# Fitting a nanobody to a plasmid stabilization protein

The site on this plasmid stabilization protein, from unclassified Elusimicrobiota, posed a mixed chemical problem. Its helices and strands placed leucines and a phenylalanine among arginines, a lysine and glutamates, so a binder had to cover oily surface while accommodating both kinds of charge. None of these nanobodies was made or assayed, and all structures and outcomes were computed.

Target sequence: MPSRGLFFSPRSRRDLKALSRRDQEAILSDIESLASGAGLPAPPKVRKLKNVPNLHRLRTGDYRTIFRLTPGGIFILRVVPRKEFERALSRLWT

Starting nanobody: QVQLQESGGGLVQAGGSLRLSCAASGSVFSVADLGWYRQAPGKEREFVATIARGRITDYADSVKGRFTISRDNAKNTVYLQMNSLKPEDTAVYYCAVDLVPLEPGSRDFDYWGQGTQVTVSS

Predicted structure:
């Protein structure tokens, strides 16, 4: 099966660049696996977010990647520490 | 940890061809920019070629039409096909990676290989 398109927002690029190389590599490895897999990993690795259409979050250690799944591909919106996840999510809706 | 190793260098006569390879021991991610640089003795390291996401390429003027950069994400490898080689192409060639470019085409590479010698005899 063909892989999904994979796109990064300007903010998610800044989020990633601010992290250590080790954390960047771990998170990017998980993100690339989303794009190449036949389906999304099951919870708790990936969870569809309630009350927000087409949003998911990917867990990589203490980090959360917020992404949108569309027919056009996977759109990475934010990469944040788990402690900042609710704040980052709320800012996407305002 | 991403580590880079170049191969394919050597001695070739002017007009000849070489193909350089650079294998990554970690994942080479689709968002990364990849590049080749070279350094001749007594000179500064200079840009040769870059390939970005979506296979967008750019080249130094001195190599346009003669060199071709490519990437194989499945093999974690970047290539430089060098044709119509000239003695002035003699240098150590380095591959480079910018895992998450802040600005497209910034050429702000974070990871570097050890280099491979290319020598073009006249």
């Amino acid at each position: 099966m063909p892989s999904r398109g994979l796109f990064f927002s300007p903010r998610s690029r800044r989020d990633l660049k601010a992290l250590s190389r080790r954390d960047q590599e771990a998170i990017l490895s998980d993100i690339e696996s989303l794009a190449s897999g036949a389906g999304l990993p099951a919870p708790p690795k990936v969870r569809k977010l309630k009350n927000v259409p087409n949003l998911h979050r990917l867990r990589t250690g203490d980090y959360r990647t917020i992404f949108r799944l569309t027919p056009g591909g996977i759109f990475i919106l934010r990469v944040v520490p788990r402690k900042e996840f609710e704040r980052a999510l709320s800012r996407l809706w305002t | 940890q991403v580590q880079l190793q170049e191969s394919g260098g050597g001695l070739v006569q002017a007009g000849g061809s070489l193909r350089l390879s650079c294998a990554a021991s970690g994942s080479v991610f689709s968002v990364a920019d990849l590049g080749w640089y070279r350094q001749a003795p007594g000179k500064e390291r200079e840009f040769v070629a870059t390939i970005a996401r979506g296979r967008i390429t750019d080249y130094a003027d001195s190599v346009k039409g003669r060199f071709t950069i490519s990437r194989d994400n499945a093999k974690n490898t970047v290539y430089l096909q060098m044709n119509s080689l000239k003695p002035e192409d003699t240098a150590v060639y380095y591959c480079a990676v910018d895992l998450v470019p802040l600005e497209p085409g910034s050429r702000d590479f974070d990871y570097w290989g050890q280099g491979t010698q290319v020598t073009v005899s006249s």

Numbering ran sequentially along each chain, without an antibody scheme. Each mutant was built from and compared with the parent, meaning the best design so far.

## 1. V to D at position 31

With V to D at position 31, the binder was predicted to grip the target less tightly. V31, in CDR1, had rested against target F8, and the mutant had no reliable pose. A carboxylate probably suited that aromatic surface poorly.

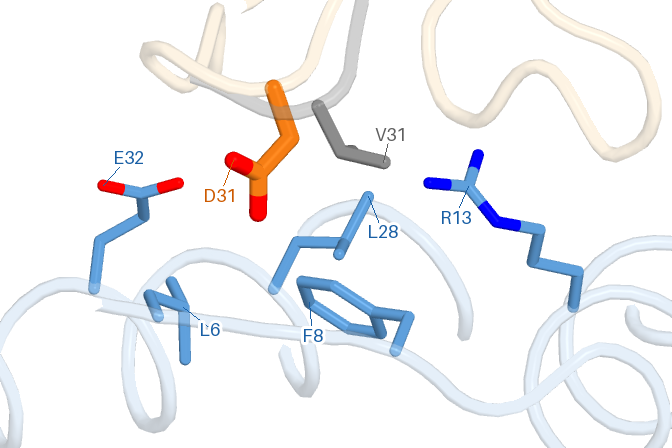
V to D at position 31, overlaid on the parent's pose, with the old side chain gray, the new one orange, and target residues including F8 and L28 blue. Only one of the repeated predictions is pictured each time, with dashes for its possible hydrogen bonds; the description keeps to bonds found in a majority of the models.

## 2. F to H at position 29

The predicted verdict on F to H at position 29 was destabilizing. In CDR1, F29 had lain across target E25, L28, S29 and E32. Histidine kept a ring but gave no dependable placement, perhaps because it was smaller and more polar.

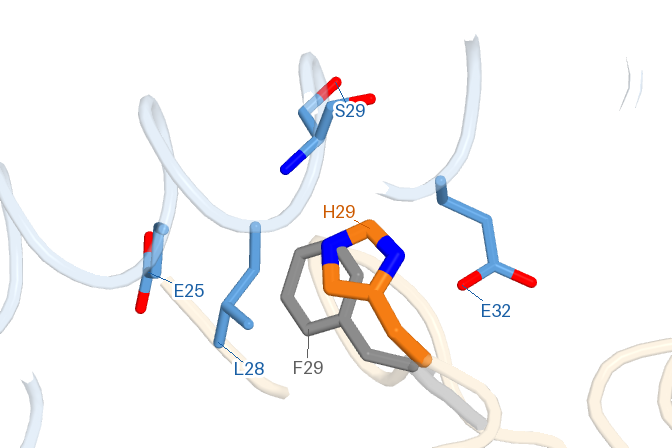
F to H at position 29, beside target E25, L28, S29 and E32.

## 3. V to K at position 31

Changing V to K at position 31 hurt predicted binding. No trustworthy pose emerged to replace the valine's contact with target F8. Both charges had now fared poorly here, suggesting a preference for a nonpolar side chain.

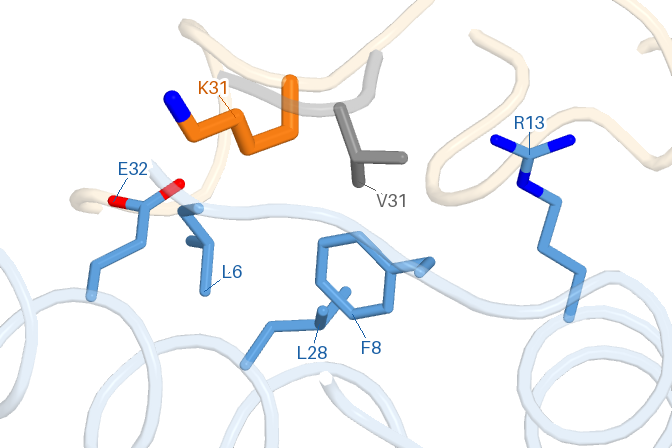
V to K at position 31, near target F8, R13 and L28.

## 4. Positions 29, 98 and 102

With F to E at position 29, D to W at position 98 and L to R at position 102, the complex was predicted to be looser, and its geometry was uncertain. In the parent's CDR3, D98 had formed a salt bridge with target K17, and L102 had leaned on target R14 and K17. The mutant removed that bridging acid and put like charges near both acidic and basic patches, any of which could have mattered.

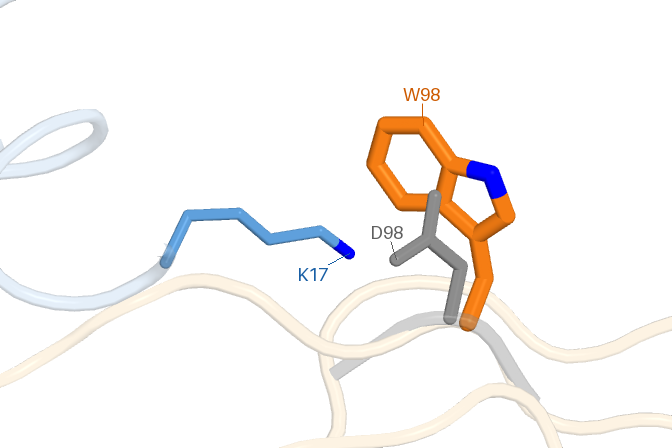
D to W at position 98, overlaid on the parent's pose beside target K17.

## 5. Positions 30, 53 and 102

The binder carrying S to R at position 30, R to K at position 53 and L to F at position 102 was predicted to hold on more weakly. S30 had hydrogen-bonded to target E32 through both backbone and side chain, and R53, in CDR2, to the backbone of target L6. Without a credible pose, the loss could not be assigned to one replacement.

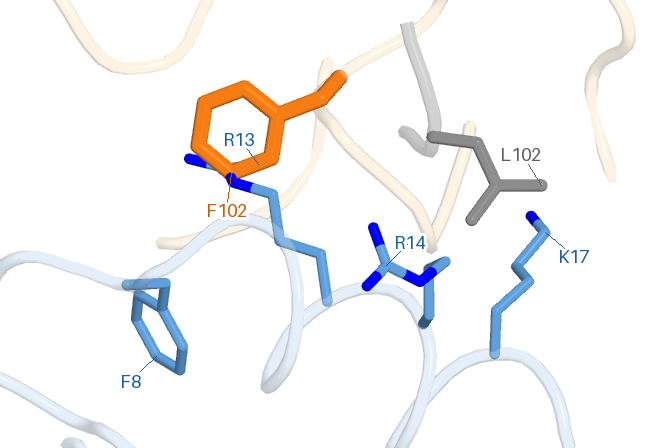
L to F at position 102, overlaid on the parent's pose near target R13, R14 and K17.

## 6. Positions 29, 53 and 101

Together, F to L at position 29, R to M at position 53 and P to A at position 101 were computed to destabilize binding. P101 had only grazed target R13, though proline may have stiffened CDR3. The F29 ring and R53's hydrogen-bonding group were also gone, and the binder could not be placed with confidence.

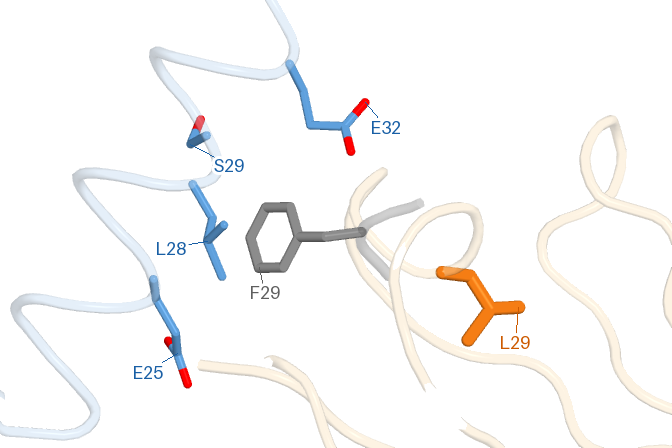
F to L at position 29, beside target E25, L28, S29 and E32.

## 7. Positions 99, 100 and 111

Replacing L to V at position 99, V to L at position 100 and Y to E at position 111 hurt modelled binding. L99 had brushed the target, V100 had nestled against target R13 and L16, and Y111 had contacted target R21 and hydrogen-bonded to E25. The new pose was unresolved, but glutamate near that acid was one plausible cost.

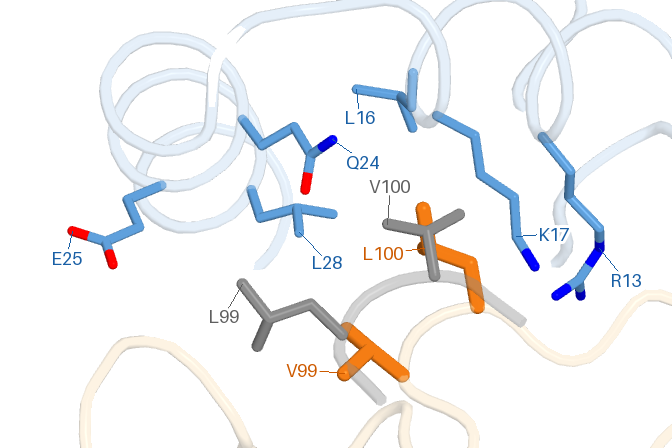
V to L at position 100 and L to V at position 99, near target L16, K17, Q24 and L28.

## 8. Positions 29, 30 and 102

With F to L at position 29, S to I at position 30 and L to I at position 102, the complex was predicted to be about as tight as the parent's. L29 had no lasting contact, while I30 traded serine's hydrogen bonds for packing against target L6, F8, L28, I31 and E32. Binder S27 and V28 also gained contacts, and I102 kept leucine's partners. Gains apparently offset losses, and the starting design remained the parent.

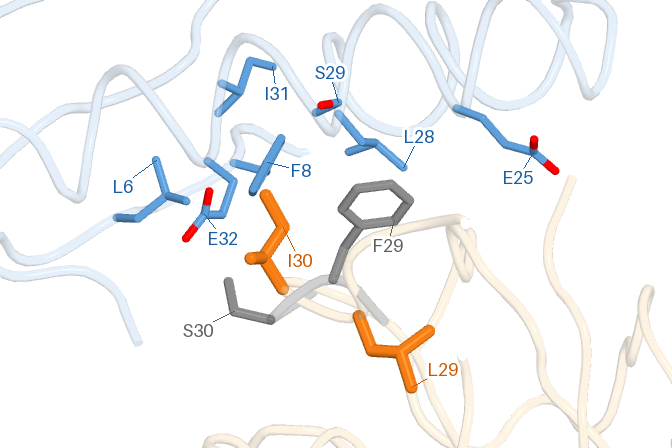
S to I at position 30 and F to L at position 29, near target L6, F8, L28 and E32.

## 9. Positions 53, 100 and 111

The form with R to N at position 53, V to I at position 100 and Y to I at position 111 was predicted to grip far more tightly, and it became the parent.

N53 made no persistent contact, giving up the hydrogen bond to target L6 but also removing a positive charge near target R13. I100 kept valine's contacts, including a backbone hydrogen bond to target K17, and added packing against that lysine. I111 still met target R21 but could not hydrogen-bond to E25. Elsewhere, binder D110 switched its salt bridge from target K17 to R21, and binder Q1 lost its hydrogen bond to target E25. Less repulsion and fuller packing might explain the gain, though no replacement was tried alone.

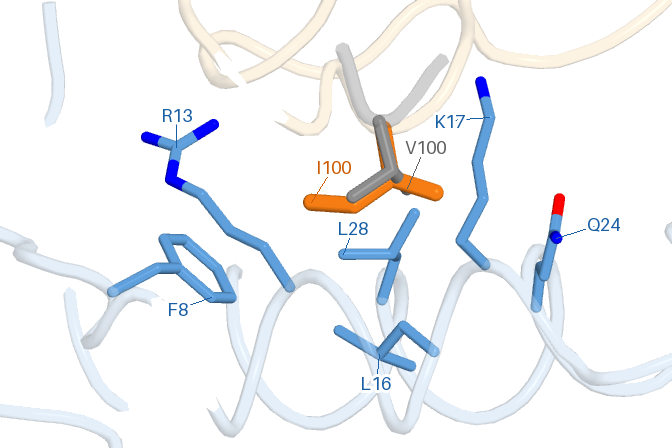
V to I at position 100, among target R13, L16, K17 and L28.

## 10. V to I at position 31

The computed verdict on V to I at position 31 was stabilizing, and this mutant became the parent. V31 had by now touched target F8 and L28, and isoleucine reached R13 as well. Binder I100 lost its packing on target R13, while binder D110 and I111 lost their contacts with target R21. The extra carbon probably filled the oily patch better, consistent with the poor showing of aspartate and lysine.

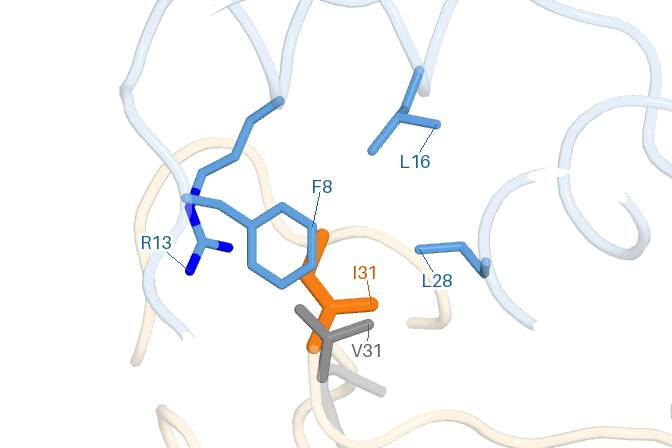
V to I at position 31, beside target F8, R13 and L28.

## 11. Positions 27, 99 and 104

Combining S to G at position 27, L to A at position 99 and P to I at position 104 greatly hurt predicted binding. The parent had held target R21 through a backbone hydrogen bond from S27 and packing from L99. G27 merely skimmed target E25, and A99 made no stable contact, while I104 met target R13 as proline had. Releasing R21 was a plausible cause.

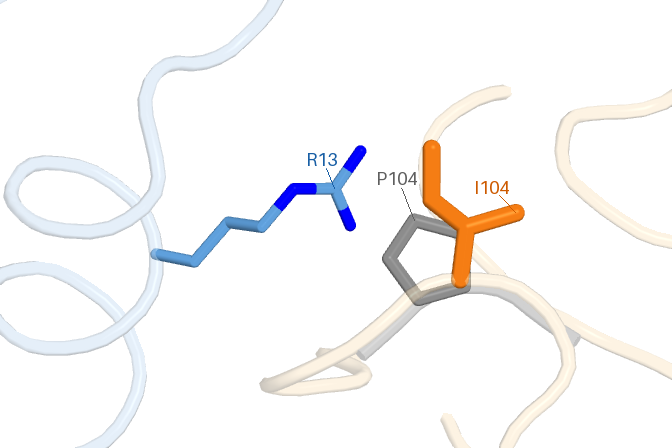
P to I at position 104, beside target R13.

## 12. F to D at position 29

With F to D at position 29, the complex was expected to be much looser, and no convincing pose was found. Aspartate removed the broad ring and brought negative charge toward target E25 and E32. Alongside the histidine result, this suggested that the spot favored a large nonpolar face.

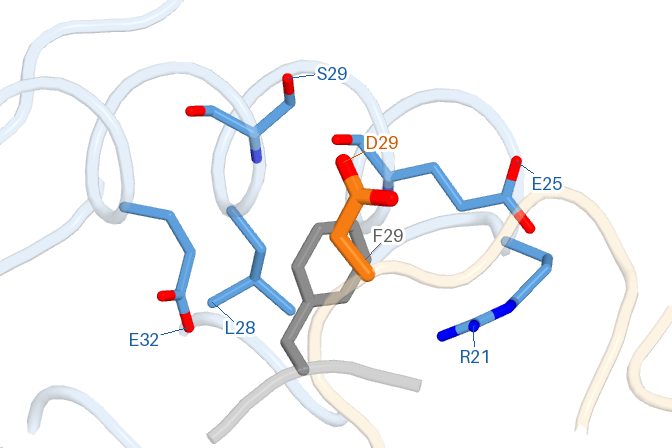
F to D at position 29, overlaid on the parent's pose near target E25, L28 and E32.

## 13. Positions 101, 104 and 110

The binder with P to Q at position 101, P to W at position 104 and D to Q at position 110 had a far weaker predicted grip and no clear placement. P101's backbone had hydrogen-bonded to target R13, P104 had rested on the same arginine, and D110 had scarcely reached target K17. Losing both prolines may have unsettled CDR3.

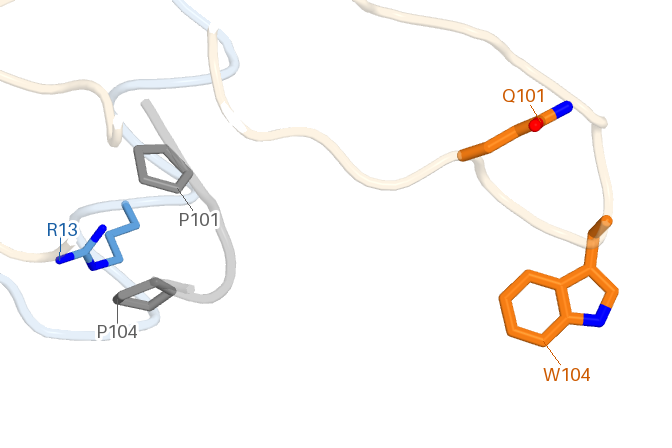
P to W at position 104 and P to Q at position 101, overlaid on the parent's pose beside target R13.

## 14. Positions 29, 31 and 104

In combination, F to L at position 29, I to G at position 31 and P to I at position 104 were predicted to be strongly destabilizing. The pose was indeterminate. Glycine removed the side chain covering target F8, R13 and L28, a likely cost, although the other replacements could have contributed.

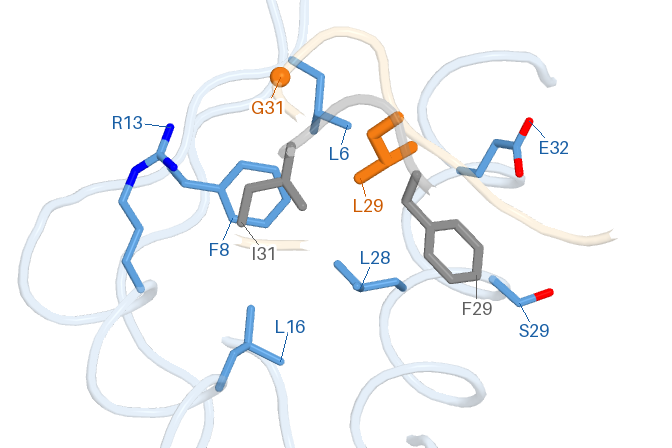
F to L at position 29 and I to G at position 31, near target F8, R13, L28 and E32.

## 15. Positions 29, 99 and 104

Introducing F to N at position 29, L to I at position 99 and P to E at position 104 sharply hurt computed binding. N29 hydrogen-bonded to target E32 and still touched L28, but no longer covered E25 or S29. I99 only grazed target R21 and Q24, E104 formed a salt bridge with target R13, and binder S27 settled against target E25. The new polar bonds apparently did not repay the lost packing.

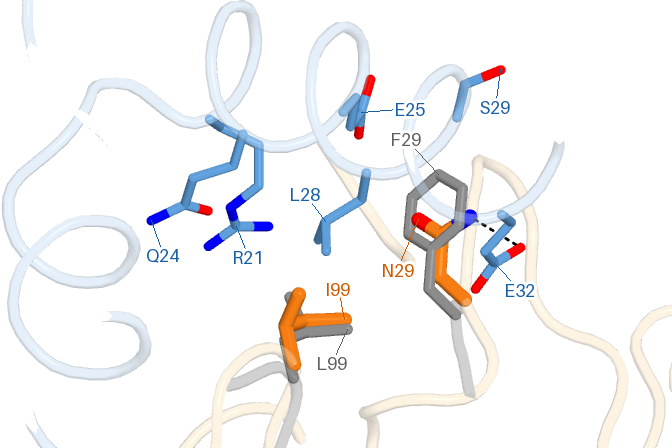
F to N at position 29 and L to I at position 99, near target R21, Q24, L28 and E32.

## 16. Positions 29, 99 and 110

With F to Y at position 29, L to F at position 99 and D to K at position 110, the modelled complex was far looser and its arrangement doubtful. Added bulk might have crowded the helix bearing target R21 and E25, or lysine might have repelled target K17. These possibilities could not be separated.

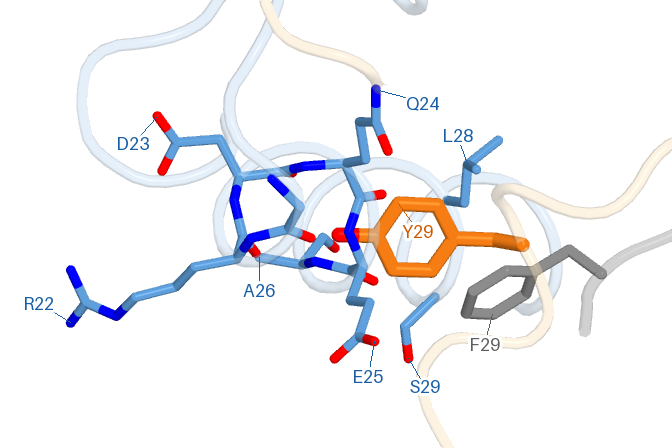
F to Y at position 29, overlaid on the parent's pose near target E25, L28 and S29.

## 17. Positions 29, 55 and 102

The form with F to L at position 29, R to P at position 55 and L to R at position 102 was predicted to grip much less tightly. The pose shifted, with L29 moving onto target L6 and F8 while still touching E32. Binder S30 lost its hydrogen bonds to target E32, and binder I31 left target L28. R102 hardly met target R13 and K17, possibly through repulsion, and position 55 had no steady contact before or after. New contacts from binder S27, I100 and D110 apparently did not compensate.

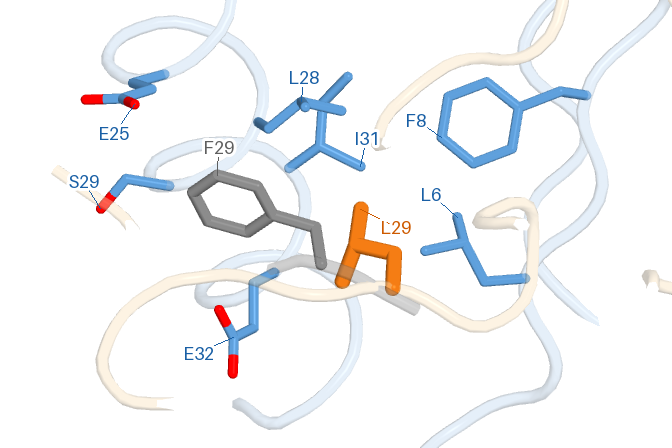
F to L at position 29, near target L6, F8, L28 and E32.

## What the predictions favored

Mutant 10 was the best overall, carrying I31, N53, I100 and I111. Its predicted binding was far better than the starting design's, and its interface was modelled with moderate confidence.

Final nanobody: QVQLQESGGGLVQAGGSLRLSCAASGSVFSIADLGWYRQAPGKEREFVATIANGRITDYADSVKGRFTISRDNAKNTVYLQMNSLKPEDTAVYYCAVDLIPLEPGSRDFDIWGQGTQVTVSS

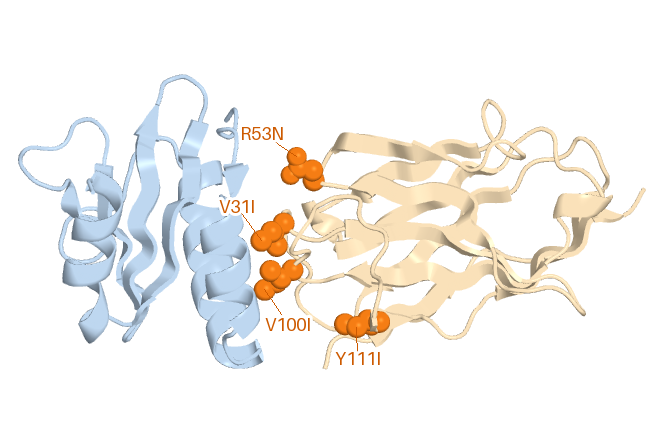
The final complex, with the target pale blue, the binder pale orange and side chains that differ from the start as orange spheres.

In CDR1, the predictions favored phenylalanine at position 29 across the helix around target L28, and isoleucine at position 31 against target F8, R13 and L28. Single replacements supported both choices. S30 supplied hydrogen bonds to target E32, and S27's backbone bonded to target R21.

In CDR3, where the evidence came from combined replacements, they favored an acid at position 98 for target K17 and aliphatic side chains at positions 99, 100 and 102. L99 met target R21, I100 met L16, K17, Q24 and L28, and L102 met R14 and K17. Prolines at positions 101 and 104 sat beside target R13. The neutral N53 and I111 belonged to the best design without making steady contacts.

The predictions argued against charge at position 31, small or polar residues at position 29 and, more tentatively, added positive charge near the target's basic helix or trading snug packing for new polar bonds.